The starting design is a 73-residue minibinder that rests its first two helices against an IclR-ED domain-containing protein from the Klebsiella/Raoultella group. All structures and outcomes here are computed from models of the interface, not measured.

Target sequence: MLAVGHAYLAGTPLAKVAQTALDNLGKALGESCSAATLDGDNVLYIARAAVNNLLSIDLGRGSRLPAWATSMGRVLLSALPEEQLEVTLSRVTLIRYTPHTLCDLSGLRAEIARVRMQGYALADRQIEVGLCSLAVPVLSRHGQVVAALNVGVPAATVSAAALKEGSRPLRRAAMDLSLQL

Starting design: SLLFFKNFVLNSAEDFSEDKLLRLHKMFRELYKRAKREDDGSPASKQKIEIYREMIEEIRKVLKRKFGVDVSA

Predicted starting complex, target first:
Amino acid sequence: MLAVGHAYLAGTPLAKVAQTALDNLGKALGESCSAATLDGDNVLYIARAAVNNLLSIDLGRGSRLPAWATSMGRVLLSALPEEQLEVTLSRVTLIRYTPHTLCDLSGLRAEIARVRMQGYALADRQIEVGLCSLAVPVLSRHGQVVAALNVGVPAATVSAAALKEGSRPLRRAAMDLSLQL
Amino acid sequence: SLLFFKNFVLNSAEDFSEDKLLRLHKMFRELYKRAKREDDGSPASKQKIEIYREMIEEIRKVLKRKFGVDVSA
């Protein structure tokens, strides 16, 4: 039973439907888009449409980044029950990846509270100085947040405010994906 | 949690098509019915029920206002 369950999850419809949604979104926006799930303390990339190479690191399906420092990770952490969030926060190692990284625990808790209230996460230069990204949740038919989608833009040319203002296509894509699950 | 997703949906509802709103309405009505059946009287159960009810009502308002469509509460 576990072996069968693992094989199904490895080839899950989520990754396939997410990839199609991201290809369409990336084409519409002209920007890189990703989908990820939470795996322990990390986001696990399940799909990506790379329109341009804005990062110093090569990201794709299977890539892992710390949840606490990424837009998709902050969405996924914000969706956790409080007990699970506290367990995750109790074991993270906060690293200053850039001068802008929010790397103190009380600030991170405040950020997660803000994400919960506003319904999205904006990560301005958190893991790379050249990256600004915005992420939104994806819901399963069982009422659980199971993934996040994001758009990443070059921080040098697109402000955080502009990314937020232009987020409608991302929000629509996340809802379309949610309705297919 | 569910409050987070509620805030995402309600902040985005004006941007959804009639078809998407109808599908969301159906989905949240099913989740609401399930939550009502599983209600154990706890504050958490009551909060879940109220959140689904609020989501259903706001979706109904958008459907009526933008598309002239009436759906069940």

On the binder's helix 1, Phe4, Phe5 and Phe8 gather around target Pro137, while Asn7 and Asn11 hydrogen-bond to the target backbone and Asp15 pairs with target Arg168 and Arg171. The following loop and helix 2 lie along the target helix bearing Met175 and Leu179, and reach the target loop at His142.

## Trial 1: F28D

What does the replacement F28D, in helix 2, do to binding?

Prediction: The variant is predicted to bind far worse. Binder Phe28 leans on target Leu139, whereas aspartate finds no lasting partner. Binder Phe5 also loses target Val145, and binder Ser12 its hydrogen bond to target Arg171. A short, charged side chain probably suits this nonpolar patch poorly.

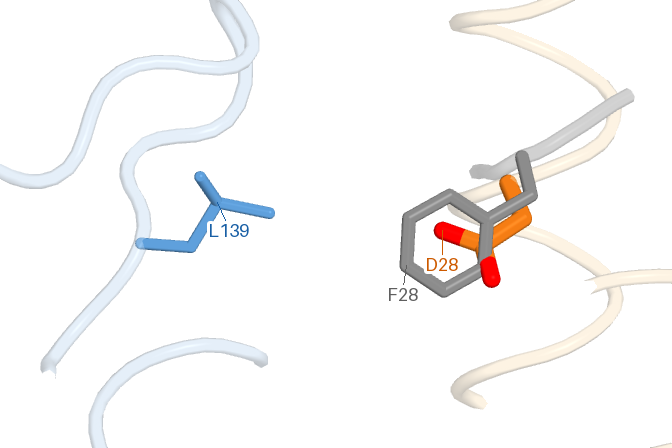
F28D beside target Leu139, with the old side chain gray, the new one orange and target residues blue. Each close-up shows one of several predicted models, with close polar atoms joined by dashes; the discussion ignores those that don't recur across predictions.

## Trial 2: S12T

How does S12T, which adds a methyl group in helix 1, fare?

Prediction: Predicted binding is essentially unchanged. Binder Ser12 hydrogen-bonds to target Arg171, and threonine rests against that arginine instead, so one modest contact seems to substitute for another. Serine stays.

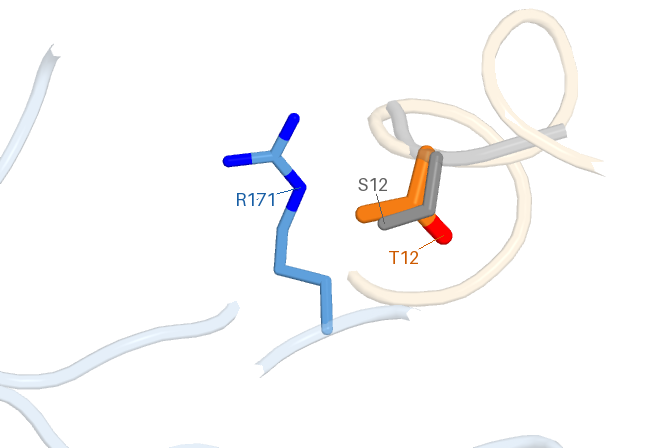
S12T beside target Arg171.

## Trial 3: L2K

What follows from L2K, at the start of helix 1?

Prediction: The predicted effect is strongly negative. Binder Leu2 only grazes target Gly143, and lysine holds no contact, which hardly explains so large a change. Shifts elsewhere may matter: binder Phe5 trades target Pro137 for Gly143, binder Phe4 gains target Val145, and binder Phe28 leaves target Leu139.

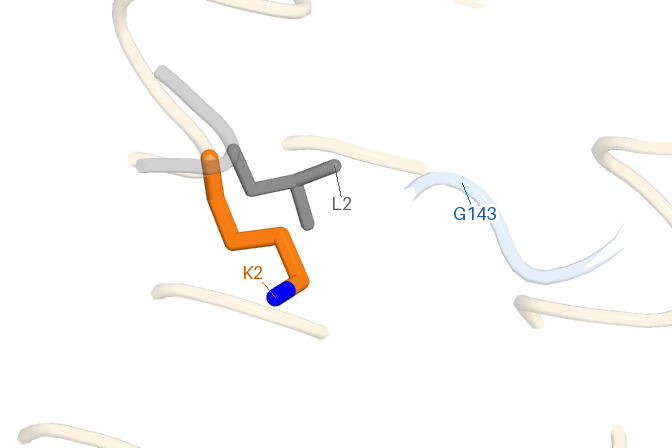
L2K near target Gly143.

## Trial 4: F8S

How does the design respond to F8S, in the middle of helix 1?

Prediction: It becomes a far poorer predicted binder. Binder Phe8 sits among target Gly119, Val136, Pro137, Arg171 and Met175, bridging a loop, a strand and a helix. With serine, the binder cannot be placed reliably. The small polar group presumably leaves this largely hydrophobic pocket unfilled.

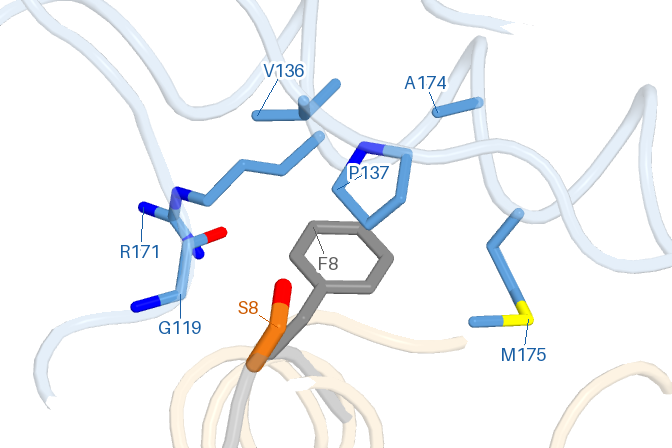
F8S laid onto the earlier design's pose, with target Val136, Pro137, Arg171 and Met175.

## Trial 5: F16M

What happens with F16M, in the loop after helix 1?

Prediction: Predicted binding is reduced. Binder Phe16 covers target Arg172 and Met175, but methionine keeps only Met175. A flat ring may lie along the arginine better than a flexible chain does, and a new contact between binder Val9 and target Met175 apparently does not compensate.

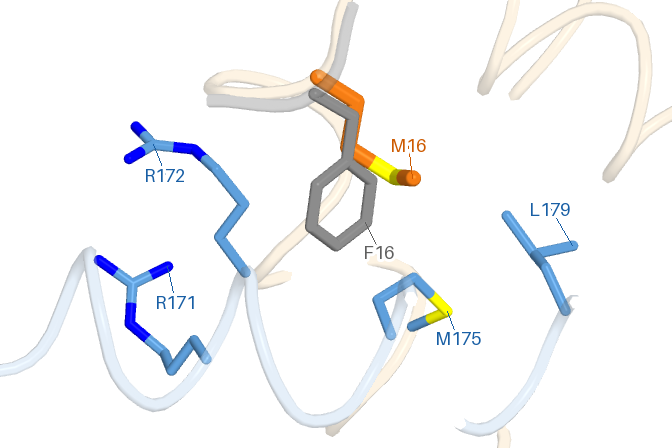
F16M with target Arg171, Arg172, Met175 and Leu179.

## Trial 6: K20L

How does K20L, early in helix 2, compare with the starting design?

Prediction: It comes out far ahead in the prediction. Binder Lys20 forms a salt bridge with target Asp176 and touches target Leu179, while leucine settles against target Met175. Binder Arg23 takes over the salt bridge, binder Met27 reaches target Leu179, and binder Phe5 gains target Met175, although binder Phe28 loses target Leu139. The likely benefit is more hydrophobic burial with the charge pairing preserved. This becomes the best design so far.

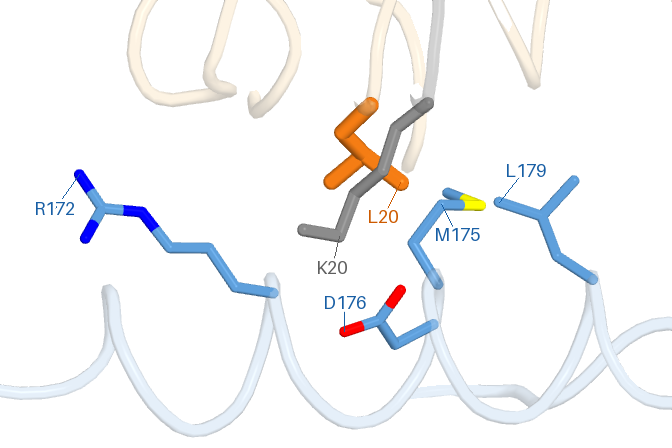
K20L with target Arg172, Met175, Asp176 and Leu179.

## Trial 7: L31P

With K20L in place, what does L31P in helix 2 do?

Prediction: The variant is predicted to bind worse. Binder Leu31 lies against target His142, and proline gives up that contact. Proline also lacks the backbone NH needed for helical hydrogen bonding, so it may distort the helix.

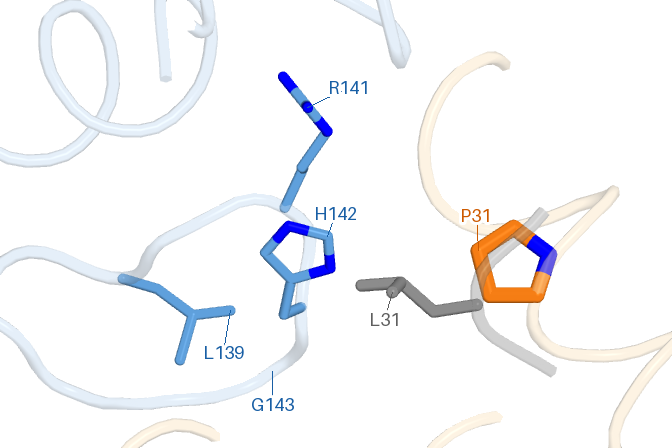
L31P with target Leu139, Arg141, His142 and Gly143.

## Trial 8: F8D and S12A

What is the joint effect of F8D and S12A in helix 1?

Prediction: Predicted binding is greatly reduced. Beforehand, binder Phe8 fills its pocket by target Pro137 and binder Ser12 hydrogen-bonds to target Arg171; afterwards, no trustworthy arrangement of the complex emerges. Putting a carboxylate in the pocket is a plausible cause, given F8S, but alanine also removes a hydroxyl, and the two effects cannot be separated.

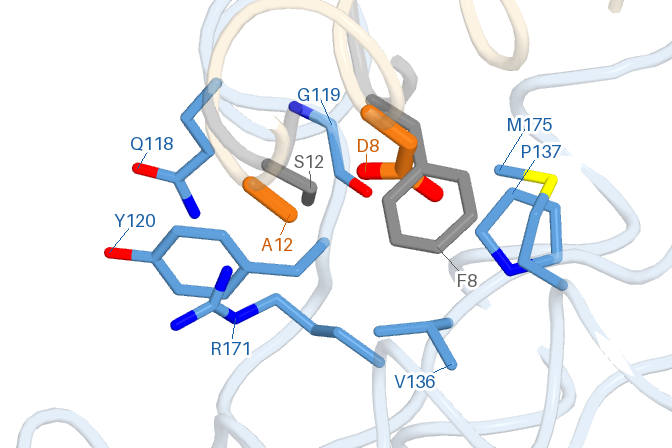
F8D and S12A laid onto the earlier design's pose, with target Gly119, Pro137, Arg171 and Met175.

## Trial 9: F4H

How does F4H, exchanging one ring for another in helix 1, turn out?

Prediction: It falls far behind in the prediction. Binder Phe4 nestles among target Val75, Ser78, Ala79, Val115, Arg116, Gly119 and Pro137. Histidine adds a hydrogen bond to Ser78 but loses Ala79, Val115 and Gly119. That bond probably cannot repay the cost of taking a polar ring out of water into a mostly nonpolar pocket.

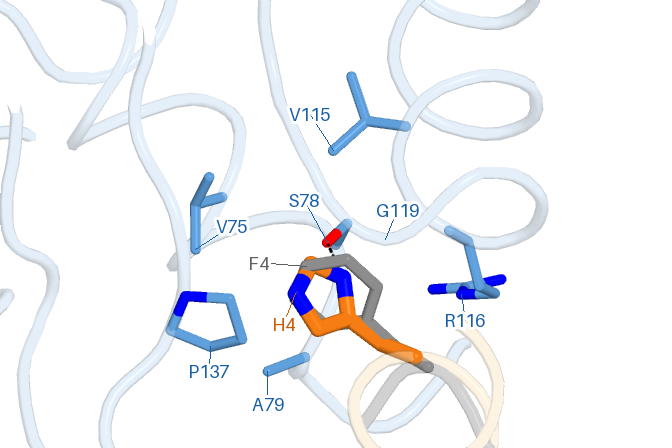
F4H with target Val75, Ser78, Ala79, Val115 and Pro137.

## Trial 10: M27R

What comes of M27R, which puts a positive charge in helix 2?

Prediction: Predicted binding is improved. Binder Met27 touches only target Leu179. Arginine keeps that contact, lies against target Arg141 and hydrogen-bonds to the backbone of target Ser178 and Leu179. These bonds near the end of a target helix seem to outweigh repulsion from Arg141. M27R joins K20L in the best design so far.

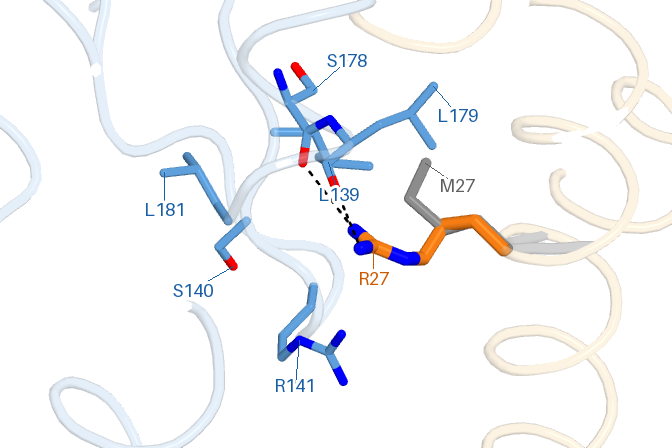
M27R with target Arg141, Ser178 and Leu179.

## Trial 11: S17P

What does S17P do in the loop before helix 2?

Prediction: The predicted effect is about neutral. Binder Ser17 has no regular partner, while proline meets target Arg172 and binder Phe16 picks up target Arg171. The loop appears to accommodate proline, but the added contacts bring no clear benefit, and serine is retained.

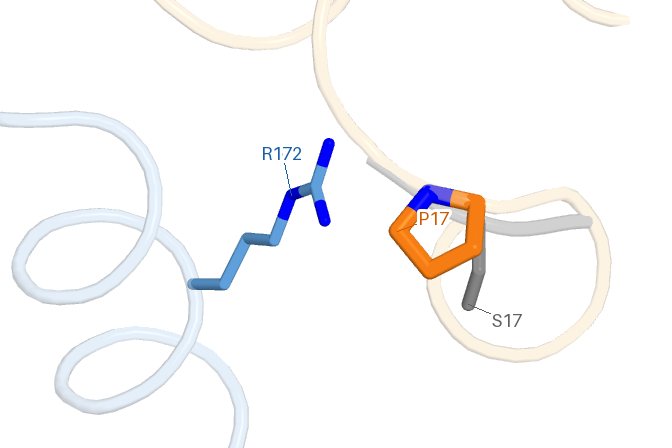
S17P beside target Arg172.

## Trial 12: R27M and Q47E

How do R27M in helix 2 and Q47E in helix 3 fare together?

Prediction: The pair gives a poorer predicted binder. Returning to methionine keeps target Leu179 but forfeits the backbone hydrogen bonds and the contact with target Arg141. Binder position 47 engages the target with neither glutamine nor glutamate. Since trial 10 tests position 27 alone, losing the arginine is the likelier cause.

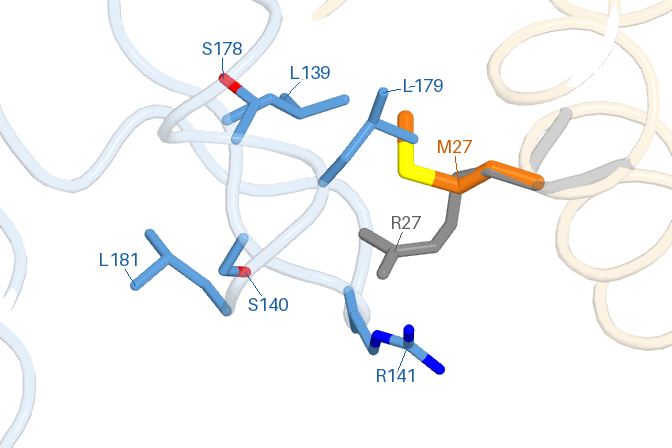
R27M with target Arg141, Ser178 and Leu179.

## Trial 13: F8V

What happens when F8V places a branched hydrophobic residue in helix 1?

Prediction: The design is predicted to bind much worse. Valine still reaches target Gly119, Pro137 and Met175, but misses Val136 and Arg171, which the ring touches. Binder Phe5 also slips off target Val145. Together with the serine and aspartate variants, this suggests that the pocket needs bulk as well as hydrophobicity.

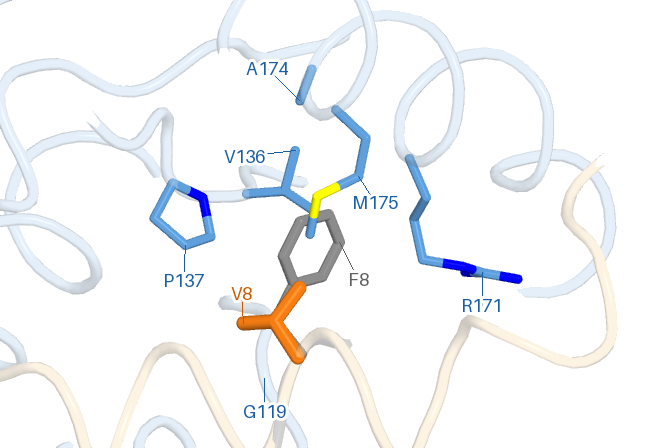
F8V with target Gly119, Val136, Pro137, Arg171 and Met175.

## Trial 14: F5Y and L24A

What results from combining F5Y in helix 1 with L24A in helix 2?

Prediction: The predicted effect is positive. Binder Tyr5 keeps the phenylalanine's contacts with target Pro137, Leu139 and Val145, but not Met175. Binder Ala24 only brushes target Met175 and Leu179, where leucine sits snugly. Target Met175 also loses binder Phe8 and gains binder Phe28, while binder Asp15 settles against target Arg171. The helices may be repacking, but the contacts offer no clear explanation, and neither replacement can be credited alone. Both enter the best design so far.

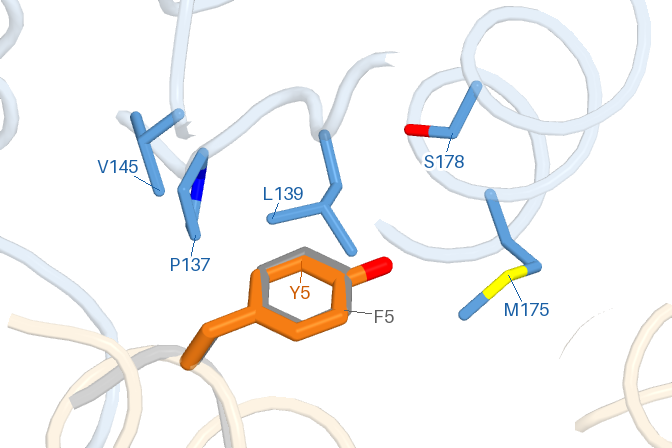
F5Y with target Pro137, Leu139, Val145 and Met175.

## Trial 15: R34Y

How does R34Y, farther along helix 2, compare?

Prediction: It comes out roughly level in the prediction. Binder Arg34 hydrogen-bonds to target His142 and the backbone of target Arg141, whereas tyrosine makes no persistent contact. Such bonds at the rim may be worth little because water competes for them. Arginine remains.

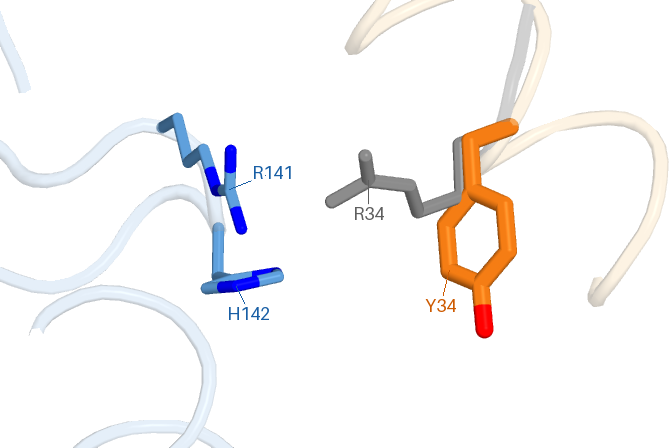
R34Y near target Arg141 and His142.

## Trial 16: S1K

What does S1K do at the binder's amino terminus?

Prediction: Predicted binding stays about the same. Serine and lysine both form a backbone-to-backbone hydrogen bond with target Ala79, which probably explains why the side chain matters little. The replacement is not kept.

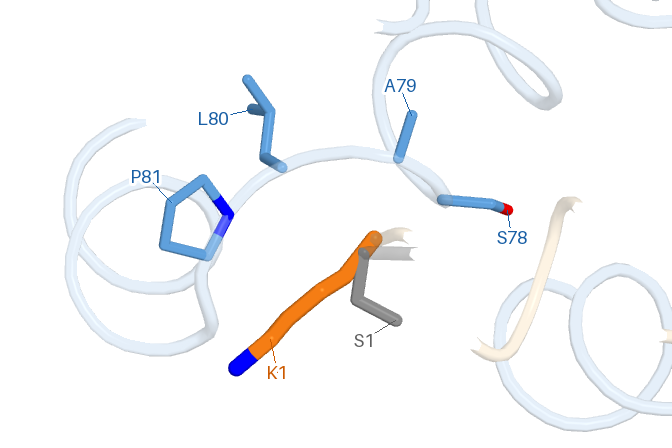
S1K with target Ser78, Ala79, Leu80 and Pro81.

## Trial 17: F4V

How does F4V in helix 1 affect the design?

Prediction: The variant is predicted to bind about equally well. Valine keeps the ring's contacts with target Ser78, Ala79, Val115, Arg116 and Gly119, losing Val75 and Pro137. Binder Leu3 gains target Arg116, and binder Tyr5 trades target Val145 for Val138 and a hydrogen bond to target Ser178. Set beside F4H, this suggests that nonpolar character matters more here than a ring, perhaps helped by the neighbors' adjustments. Phenylalanine stays.

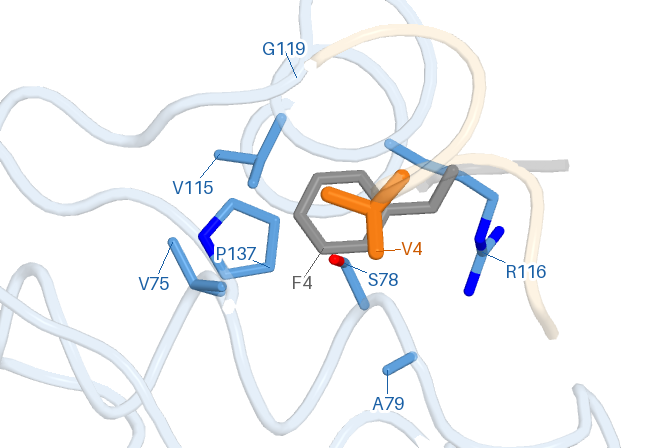
F4V with target Val75, Ala79, Val115, Arg116 and Pro137.

## Trial 18: L20M

What is the effect of L20M in helix 2?

Prediction: Predicted binding is practically unchanged. In the best design so far, binder Leu20 touches target Arg172, Met175 and Asp176; methionine keeps Arg172 and Met175. Either nonpolar side chain seems able to cover Met175, which the original lysine does not. Leucine is retained.

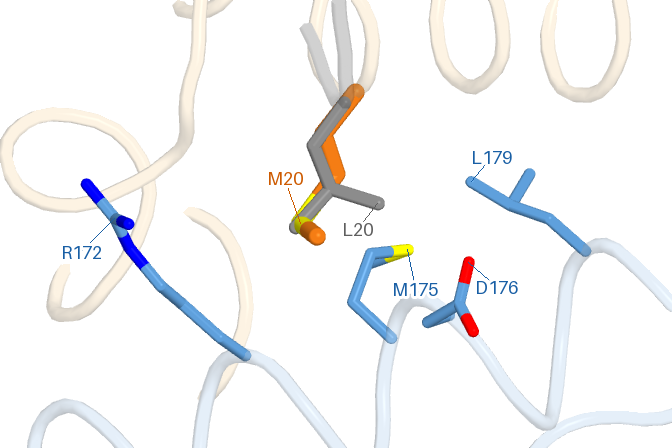
L20M with target Arg172, Met175, Asp176 and Leu179.

## What the target wants

The best design overall carries F5Y, K20L, L24A and M27R. It is predicted to bind far better than the starting design, and its interface is modelled with confidence.

Final design: SLLFYKNFVLNSAEDFSEDLLLRAHKRFRELYKRAKREDDGSPASKQKIEIYREMIEEIRKVLKRKFGVDVSA

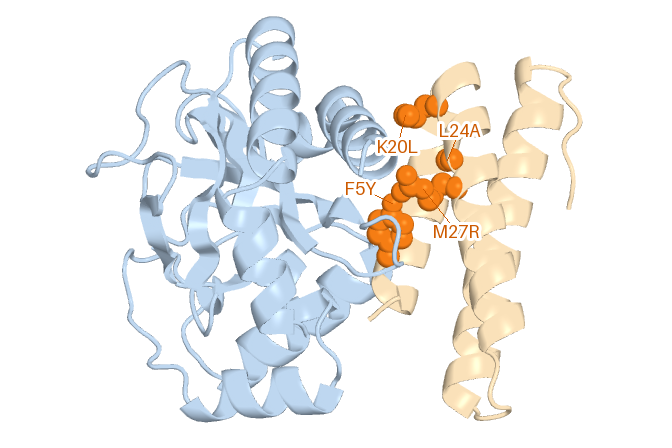
The whole final complex, with the target pale blue, the binder pale orange and side chains that differ from the start as orange spheres.

The predictions favor a hydrophobic face on binder helix 1 around target Pro137. Position 8 does best with bulky phenylalanine, while position 4 accepts phenylalanine or valine. Tyrosine at 5 and alanine at 24 are supported only as a pair.

Around target Met175, they favor binder Phe16 and Phe28, with leucine or methionine at position 20, leaving binder Arg23 to pair with target Asp176. Arginine suits binder position 27, where it can hydrogen-bond to the backbone of target Ser178 and Leu179.

Binder positions 1, 12, 17 and 34 tolerate the single replacements tried. The predictions argue against small or charged residues at 8, histidine at 4, aspartate at 28, lysine at 2, methionine at 16 and proline within the helix at 31.